Substitutions in an antibody Fv against virus protein phiCh1-VP20

Target, phiCh1-VP20: MTDRDITEYEEQEWPIEEGETQSEIEYEFLNGGSMKYLVQDPETETIMSFIAPQMGEEEKTQSERQFELNRDSIVAPELTMERWRDLRTADQIGLTNEVSEAIGLDRVLGNAVDSRDHLPDELLPE

Starting Fv, with VH and VL each numbered sequentially: VH: QVQLVQSGAEVKKPGSSVKVSCKASGGFDSKEAISWVRQAPGQGLEWMGSIFPAYGVANYAQKFQGRVTITADESTSTAYMELSSLRSEDTAVYYCARDFLGILYHWGQGTLVTVSS VL: DIQMTQSPSSVSASVGDRVTITCRASQGIMEWLNWYQQKPGKAPKLLIYAASPLFSGVPSRFSGSGSGTDFTLTISSLQPEDFATYYCQQFFDPTTFGQGTKVEIK

Structure prediction before any mutation:
């Protein structure tokens, strides 16, 4: 007798579609303009670099860490460093807020408050 | 609203350690850290460090590196700050605060730690 | 570390006065600066984050401005409840605070 036939396992349809973890956000800037972004979960390494800055190889400012989280999470339109530097700091923070919500930071890390995930109301954009 | 409730005042001798607790009613938020800030009598505010409770990852001010340990227990929604080798200069009110991207938007009531011989 | 220097150290003013408090960073910090109010025996409260946006529930008589190294907090018409010490905080790098400015009401 040969080993168990693995054909049954290999014939299964892959249930995950390209882009299935993507979602859309819309952010309204301080100047009243807005932009739609397509977002998806970044790699775990990006998340860990964001939460554990002292464990990284290089010192990074708050702005650099937020840029990297957004850059690695935004599929389109591409967030370049030039575009990031155009933003007021409050817009940098606001965009990071919306992106972190959309990528389910707490879902990836297993936080118990995931079903009620929301930002502090006091920091929500107007 | 989520409150941060800290443990009571303590009196300590030089050379000992103190561990202050900070309970987050309603639990920890995965997108936020808990920061610890102290204030000596009549003095300003001094950031000591923070923890991201969901990960157990702490970050420390250079001044306190080696003397402070910040931890969290998710099951009790409580963060802790332990300061060792206490000196009279460590007499202060110790605050915990909810820290969103460096913005300390909700603070505990403070814990007075007095270090005296 | 980035040092934050506030001035004046204290100010005595009347109800209705305009009060301006300044904060200077030892290096450029863009707009990565917050303002806090602390009343005696109480924890600090956030007033302004990222140089200018008001925190929820903060009266519109408070305003913040500045970028780079020089920042101001302004109280346009001082009220009795504004007696407090005010702190700036940079968060461009690991957080540091200014030494505080005490506002006294006559």
């Amino acid at each position: 007798m040969t080993d168990r036939d693995i054909t049954e396992y290999e014939e299964q349809e892959w249930p995950i579609e390209e882009g299935e973890t993507q979602s859309e956000i819309e952010y309204e800037f301080l100047n009243g303009g807005s932009m739609k972004y397509l977002v998806q979960d970044p790699e775990t390494e990006t998340i860990m670099s964001f939460i554990a800055p002292q464990m990284g190889e290089e010192e990074k400012t708050q702005s650099e860490r937020q840029f990297e989280l957004n850059r690695d999470s935004i599929v389109a339109p591409e967030l370049t460093m030039e575009r990031w530097r155009d933003l007021r700091t409050a817009d940098q923070i606001g965009l990071t807020n919306e992106v972190s919500e959309a990528i389910g930071l707490d879902r990836v890390l297993g936080n118990a408050v995931d079903s009620r995930d929301h930002l502090p109301d006091e920091l929500l954009p107007e | 609203q989520v409150q941060l409730v800290q443990s009571g005042a303590e009196v300590k001798k030089p050379g000992s350690s103190v561990k202050v607790s900070c309970k987050a009613s309603g639990g920890f938020d995965s997108k936020e850290a808990i920061s610890w800030v102290r204030q000596a009598p009549g003095q300003g505010l001094e950031w000591m460090g923070s923890i991201f409770p969901a990960y157990g990852v702490a970050n420390y001010a250079q001044k306190f590196q080696g003397r402070v340990t910040i931890t969290a227990d998710e099951s009790t929604s409580t963060a802790y700050m332990e300061l060792s080798s206490l000196r009279s200069e460590d007499t202060a009110v110790y605050y915990c605060a909810r820290d969103f991207l460096g913005i300390l938007y909700h603070w505990g009531q403070g814990t007075l730690v007095t270090v005296s011989s | 570390d980035i040092q934050m220097t506030q001035s004046p150290s204290s100010v005595s003013a009347s109800v209705g006065d305009r009060v301006t408090i300044t904060c200077r960073a030892s290096q450029g910090i863009m707009e990565w600066l917050n303002w806090y109010q602390q009343k005696p025996g109480k924890a600090p409260k956030l007033l302004i984050y990222a140089a200018s946006p008001l925190f929820s529930g903060v009266p519109s008589r408070f305003s913040g401005s500045g970028s780079g190294t020089d920042f101001t907090l302004t109280i346009s018409s001082l009220q009795p409840e504004d007696f407090a010490t005010y702190y700036c905080q940079q968060f461009f790098d690991p957080t540091t605070f200014g030494q505080g400015t005490k506002v006294e009401i006559k």

All structures and binding outcomes here come from computation, not measurement.

1. The first mutant combines VH K31N in CDR-H1 with VH F100Y in CDR-H3. Lys31 forms a salt bridge with target Glu101 and lies against Ser100 and Leu105, while Phe100 touches target Asn97 and Leu123. According to the structural model, the pair leaves binding essentially unaffected. Asn31 only grazes the target, and Tyr100 hydrogen-bonds to target Asn97 and meets Leu119. The new bond may offset the lost salt bridge. The starting design remains the current lead.

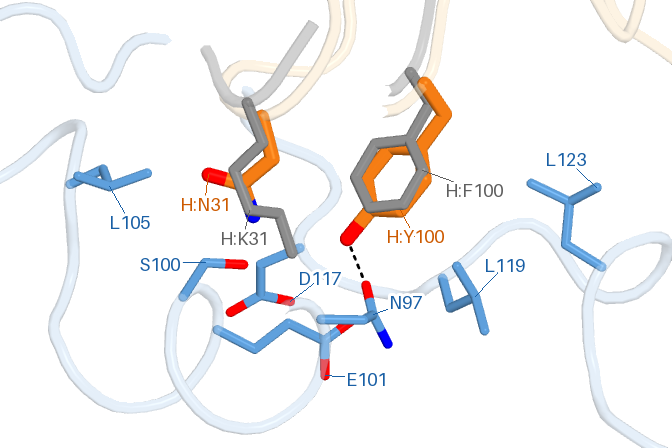
VH K31N and F100Y near target Asn97, Ser100, Glu101 and Leu105, with old side chains gray, new ones orange and target residues blue. Each close-up shows one of several predicted models, with close polar atoms joined by dashes; the text goes by what most predictions agree on, which may be fewer bonds.

2. VH L101N replaces a CDR-H3 leucine that rests against target Phe50, Gln66 and Thr96. Once it is in the sequence, predicted affinity is lower. Asn101 keeps only the backbone hydrogen bond to target Gln62, probably because a polar amide fills this partly hydrophobic site poorly. Leu101 stays.

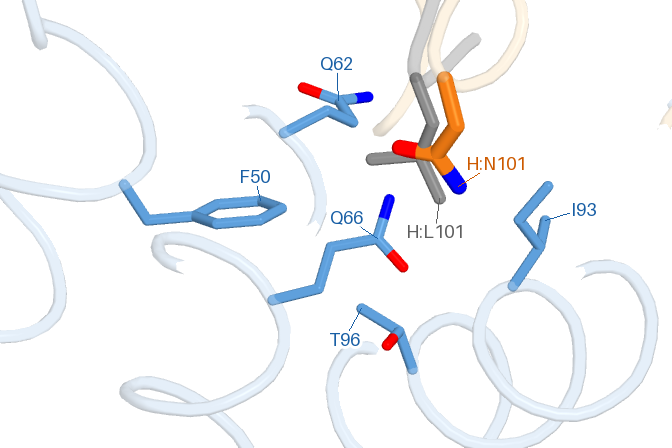
VH L101N among target Phe50, Gln62, Gln66 and Thr96.

3. VH A54F and Y55F both alter CDR-H2, where Ala54 has no stable contact and Tyr55 touches target Ile51 and Leu109. Put simply, the pair is predicted to make this binder stick more tightly. Phe54 reaches target Asn111, and Phe55 adds target Leu105 to the tyrosine's contacts. Better coverage of a hydrophobic patch is plausible, though neither substitution can be credited alone. This mutant becomes the current lead.

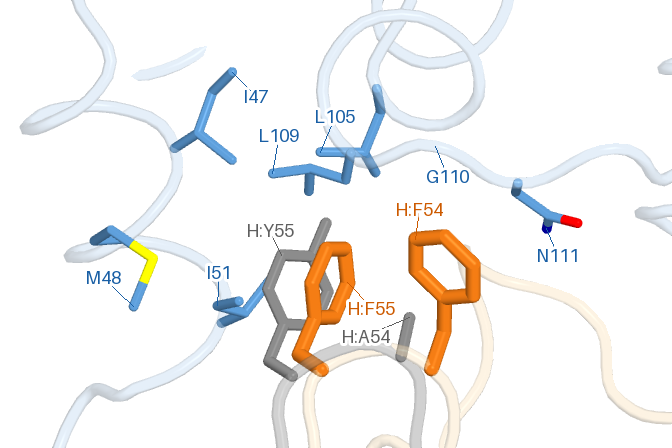
VH A54F and Y55F beside target Ile51, Leu105, Leu109 and Asn111.

4. VL F91N removes a CDR-L3 ring that contacts target Ile93. With this substitution, the complex is expected to form about as readily. Asn91 merely brushes target Gln62, and VL Ser52 loses its hydrogen bond to target Arg88, suggesting that neither the ring nor that bond is essential. The current lead is unchanged.

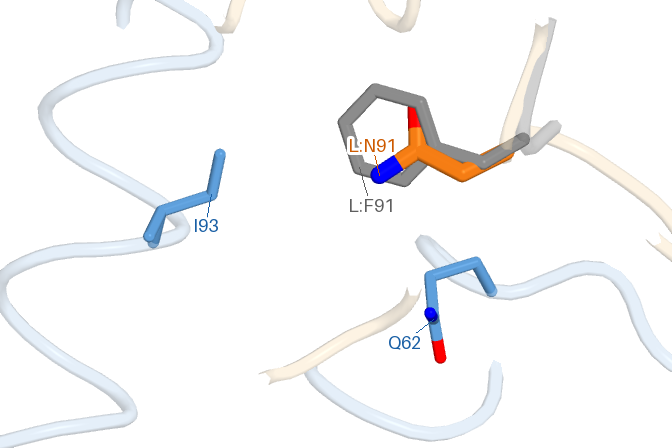
VL F91N with target Gln62 and Ile93.

5. VL E31I replaces a CDR-L1 glutamate that forms a salt bridge with target Arg88 and a hydrogen bond to the Thr89 backbone. According to the structural model, it greatly decreases binding. The mutant cannot be placed reliably on the target, so its contacts are unknown. Isoleucine's side chain can supply neither polar interaction, which may explain the drop. Glu31 stays.

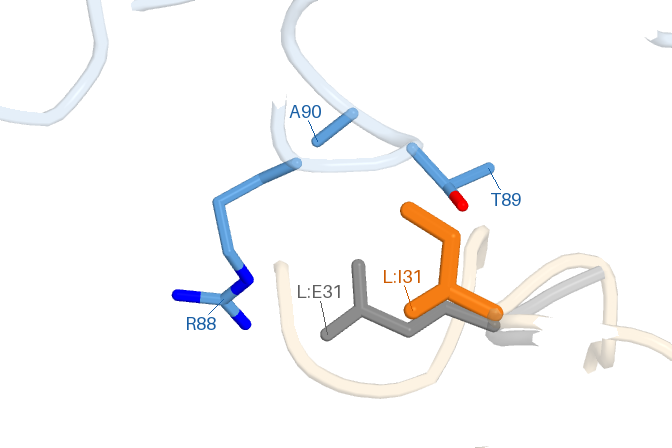
VL E31I, overlaid on the current lead's pose, near target Arg88, Thr89 and Ala90.

6. VH A58V changes a CDR-H2 residue with no lasting target contact, while VL F91W enlarges the ring touching target Ile93. Once both are in the sequence, computed affinity is much lower. Val58 stays unengaged. Trp91 touches target Gln62 and Ile93, but VL Trp32 loses contact with target Gln66 and Ile93. The larger ring may crowd its neighbour, although an indirect effect of Val58 is possible. Neither is kept.

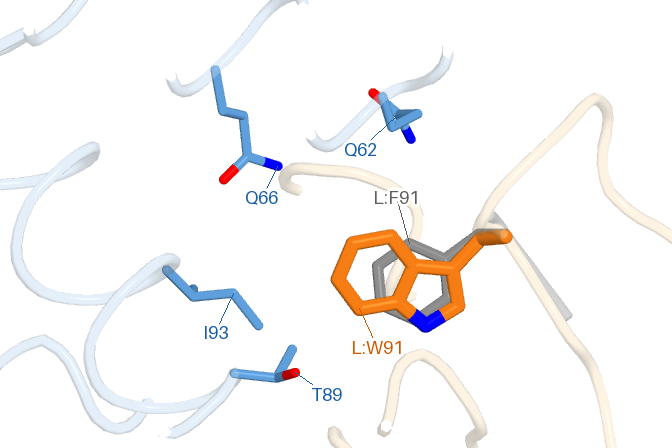
VL F91W near target Gln62, Gln66, Thr89 and Ile93.

7. This mutant pairs VH F55V with VH L101N. Phe55 covers target Ile51, Leu105 and Leu109, and Leu101 meets target Phe50 and Thr96. Put simply, the modelled binder sticks far less tightly. Val55 reaches only target Leu109, and Asn101 again retains just its backbone bond. The drop exceeds that for L101N alone in the starting design, suggesting that both hydrophobic contacts matter. The current lead stands.

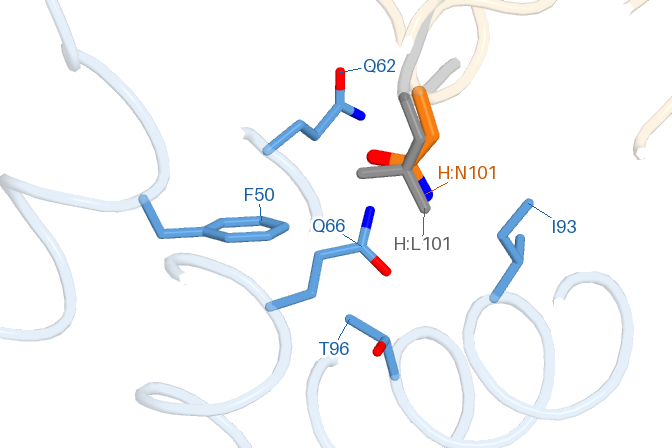
VH L101N in the double mutant, with target Phe50, Gln62, Ile93 and Thr96.

8. In CDR-H2, VH F52A trims a ring lying on target Ile51, and VH N59Y replaces an asparagine touching target Pro53 and Gln54. If the binder undergoes both, its complex is predicted to form less readily. Tyr59 keeps the same partners, but Ala52 hardly reaches target Ile51, and VH Val57 loses it too. Uncovering that isoleucine is the likelier cause, though the substitutions are not tested separately. Both are dropped.

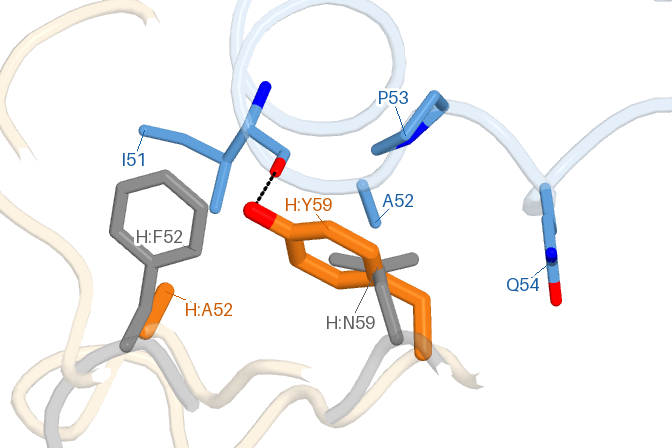
VH F52A and N59Y along target Ile51, Ala52, Pro53 and Gln54.

9. VL P94G replaces a CDR-L3 proline that makes no consistent contact with the target. According to the structural model, it increases binding. Gly94 only skims target Glu59, so contacts do not explain the gain; a more flexible backbone might let the loop settle better. This mutant becomes the current lead.

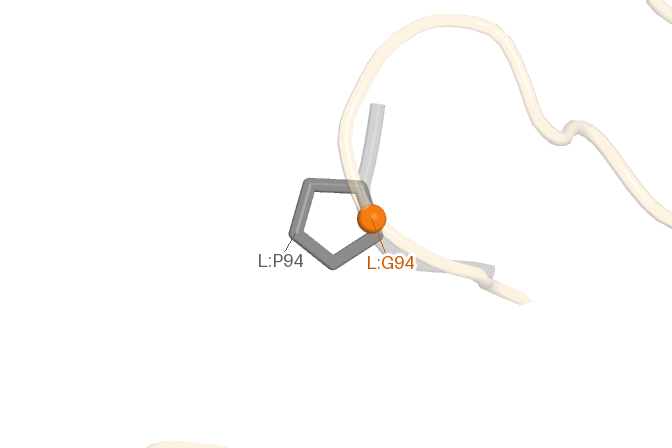
VL P94G, with no target residue near enough to draw.

10. VH S30P changes a CDR-H1 serine in marginal contact with target Asp106 and Asp117. Once it is in the sequence, predicted affinity is about the same. Pro30 settles against target Asp106, while the bond from VL Ser52 to target Arg88 disappears. These changes may be minor or may cancel. Ser30 stays.

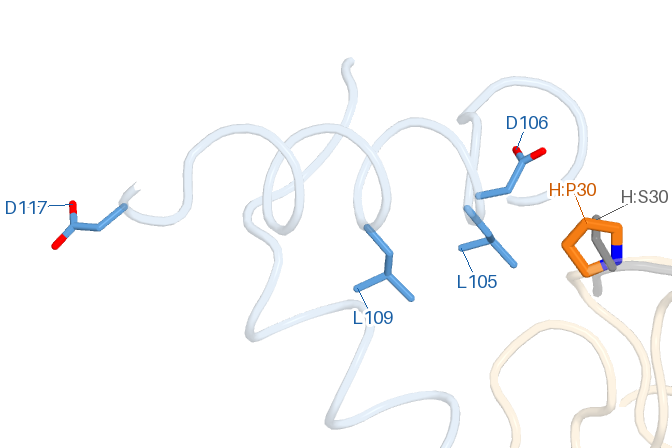
VH S30P near target Leu105, Asp106, Leu109 and Asp117.

11. VL F55L shrinks a CDR-L2 side chain that touches target Glu122 and Leu123. Put simply, the binder is expected to stick much as before. Leu55 holds no persistent contact, which suggests that this region near the target's C-terminus contributes little. The substitution is not carried forward.

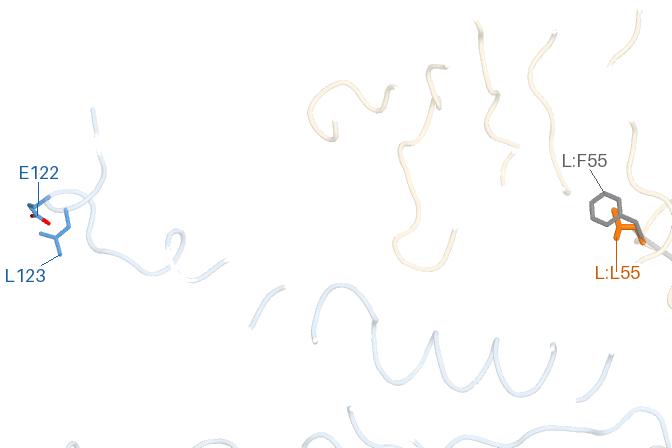
VL F55L with target Glu122 and Leu123.

12. VH F100N replaces the CDR-H3 ring that rests on target Asn97 in the current lead. If the binder undergoes this substitution, its complex is predicted to form more readily. Asn100 hydrogen-bonds to target Asn97, and a compact amide probably suits this polar partner better than a ring does. Tyr100 makes such a bond in mutant 1 without a net gain, but it is bulkier and comes with K31N. The Asn100 mutant becomes the current lead.

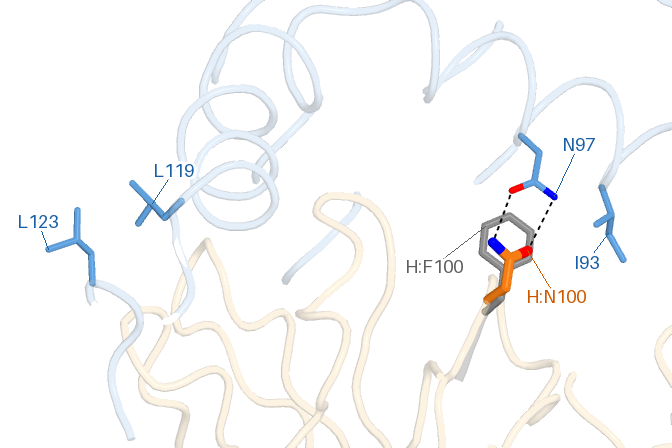
VH F100N near target Ile93, Asn97, Leu119 and Leu123.

13. VH F55R is combined with VL A50V in CDR-L2. VH Phe55 now contacts target Ile47, Ile51, Leu105 and Leu109, and VL Ala50 touches target Thr89 and Ala90. According to the structural model, the pair sharply decreases binding. Val50 keeps its partners, but Arg55 retains only target Ile51. The Fv shifts, gaining contacts with target Leu123 while VH Lys31 loses its salt bridge and VH Ile103 leaves target Ile93. A charge in the hydrophobic patch is a likely cause, though Val50 may contribute. Neither is kept.

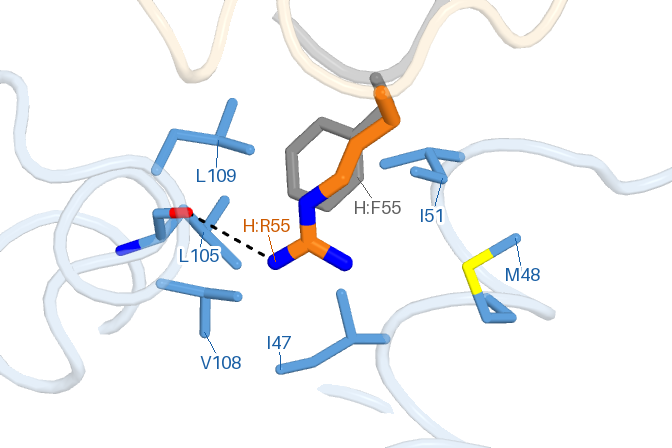
VH F55R beside target Ile47, Ile51, Leu105 and Leu109.

14. VL W32Y replaces a CDR-L1 tryptophan spanning target Gln62, Ser63, Gln66, Thr89 and Ile93. Once it is in the sequence, computed affinity is roughly unchanged. Tyr32 gives up target Ile93 but hydrogen-bonds to target Gln66 and Gln92, apparently trading hydrophobic contact for polar bonds of similar worth. Trp32 stays.

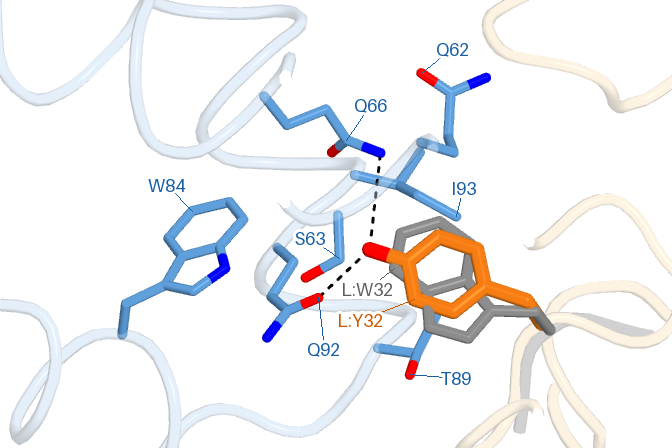
VL W32Y among target Gln62, Gln66, Thr89, Gln92 and Ile93.

The best design is mutant 12, which carries VH A54F, Y55F and F100N with VL P94G and is predicted to bind far better than the starting Fv.

Final sequence: VH: QVQLVQSGAEVKKPGSSVKVSCKASGGFDSKEAISWVRQAPGQGLEWMGSIFPFFGVANYAQKFQGRVTITADESTSTAYMELSSLRSEDTAVYYCARDNLGILYHWGQGTLVTVSS VL: DIQMTQSPSSVSASVGDRVTITCRASQGIMEWLNWYQQKPGKAPKLLIYAASPLFSGVPSRFSGSGSGTDFTLTISSLQPEDFATYYCQQFFDGTTFGQGTKVEIK

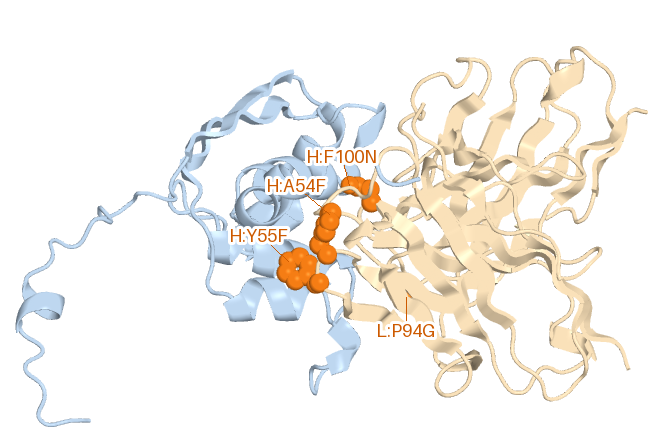
The final complex, with the target pale blue, the binder pale orange and side chains that differ from the start as orange spheres.

The predictions favor hydrophobic side chains on the target's nonpolar helical surfaces: VH Phe52 and Phe55 around target Ile51, and VH Leu101 against target Phe50 and Thr96. VH Phe54 may also help, but it is never tested alone. Polar sites favor matching partners, with VL Glu31 at target Arg88, VH Asn100 at target Asn97 and possibly VH Lys31 at target Glu101. VL position 32 accepts tryptophan or tyrosine, and glycine is preferred to proline at VL 94.

The predictions argue against asparagine at VH 101 and against trading VL Glu31 for a hydrophobic residue. Double mutants also suggest avoiding a small or charged side chain at VH 55, truncation at VH 52 and extra bulk at VL 91.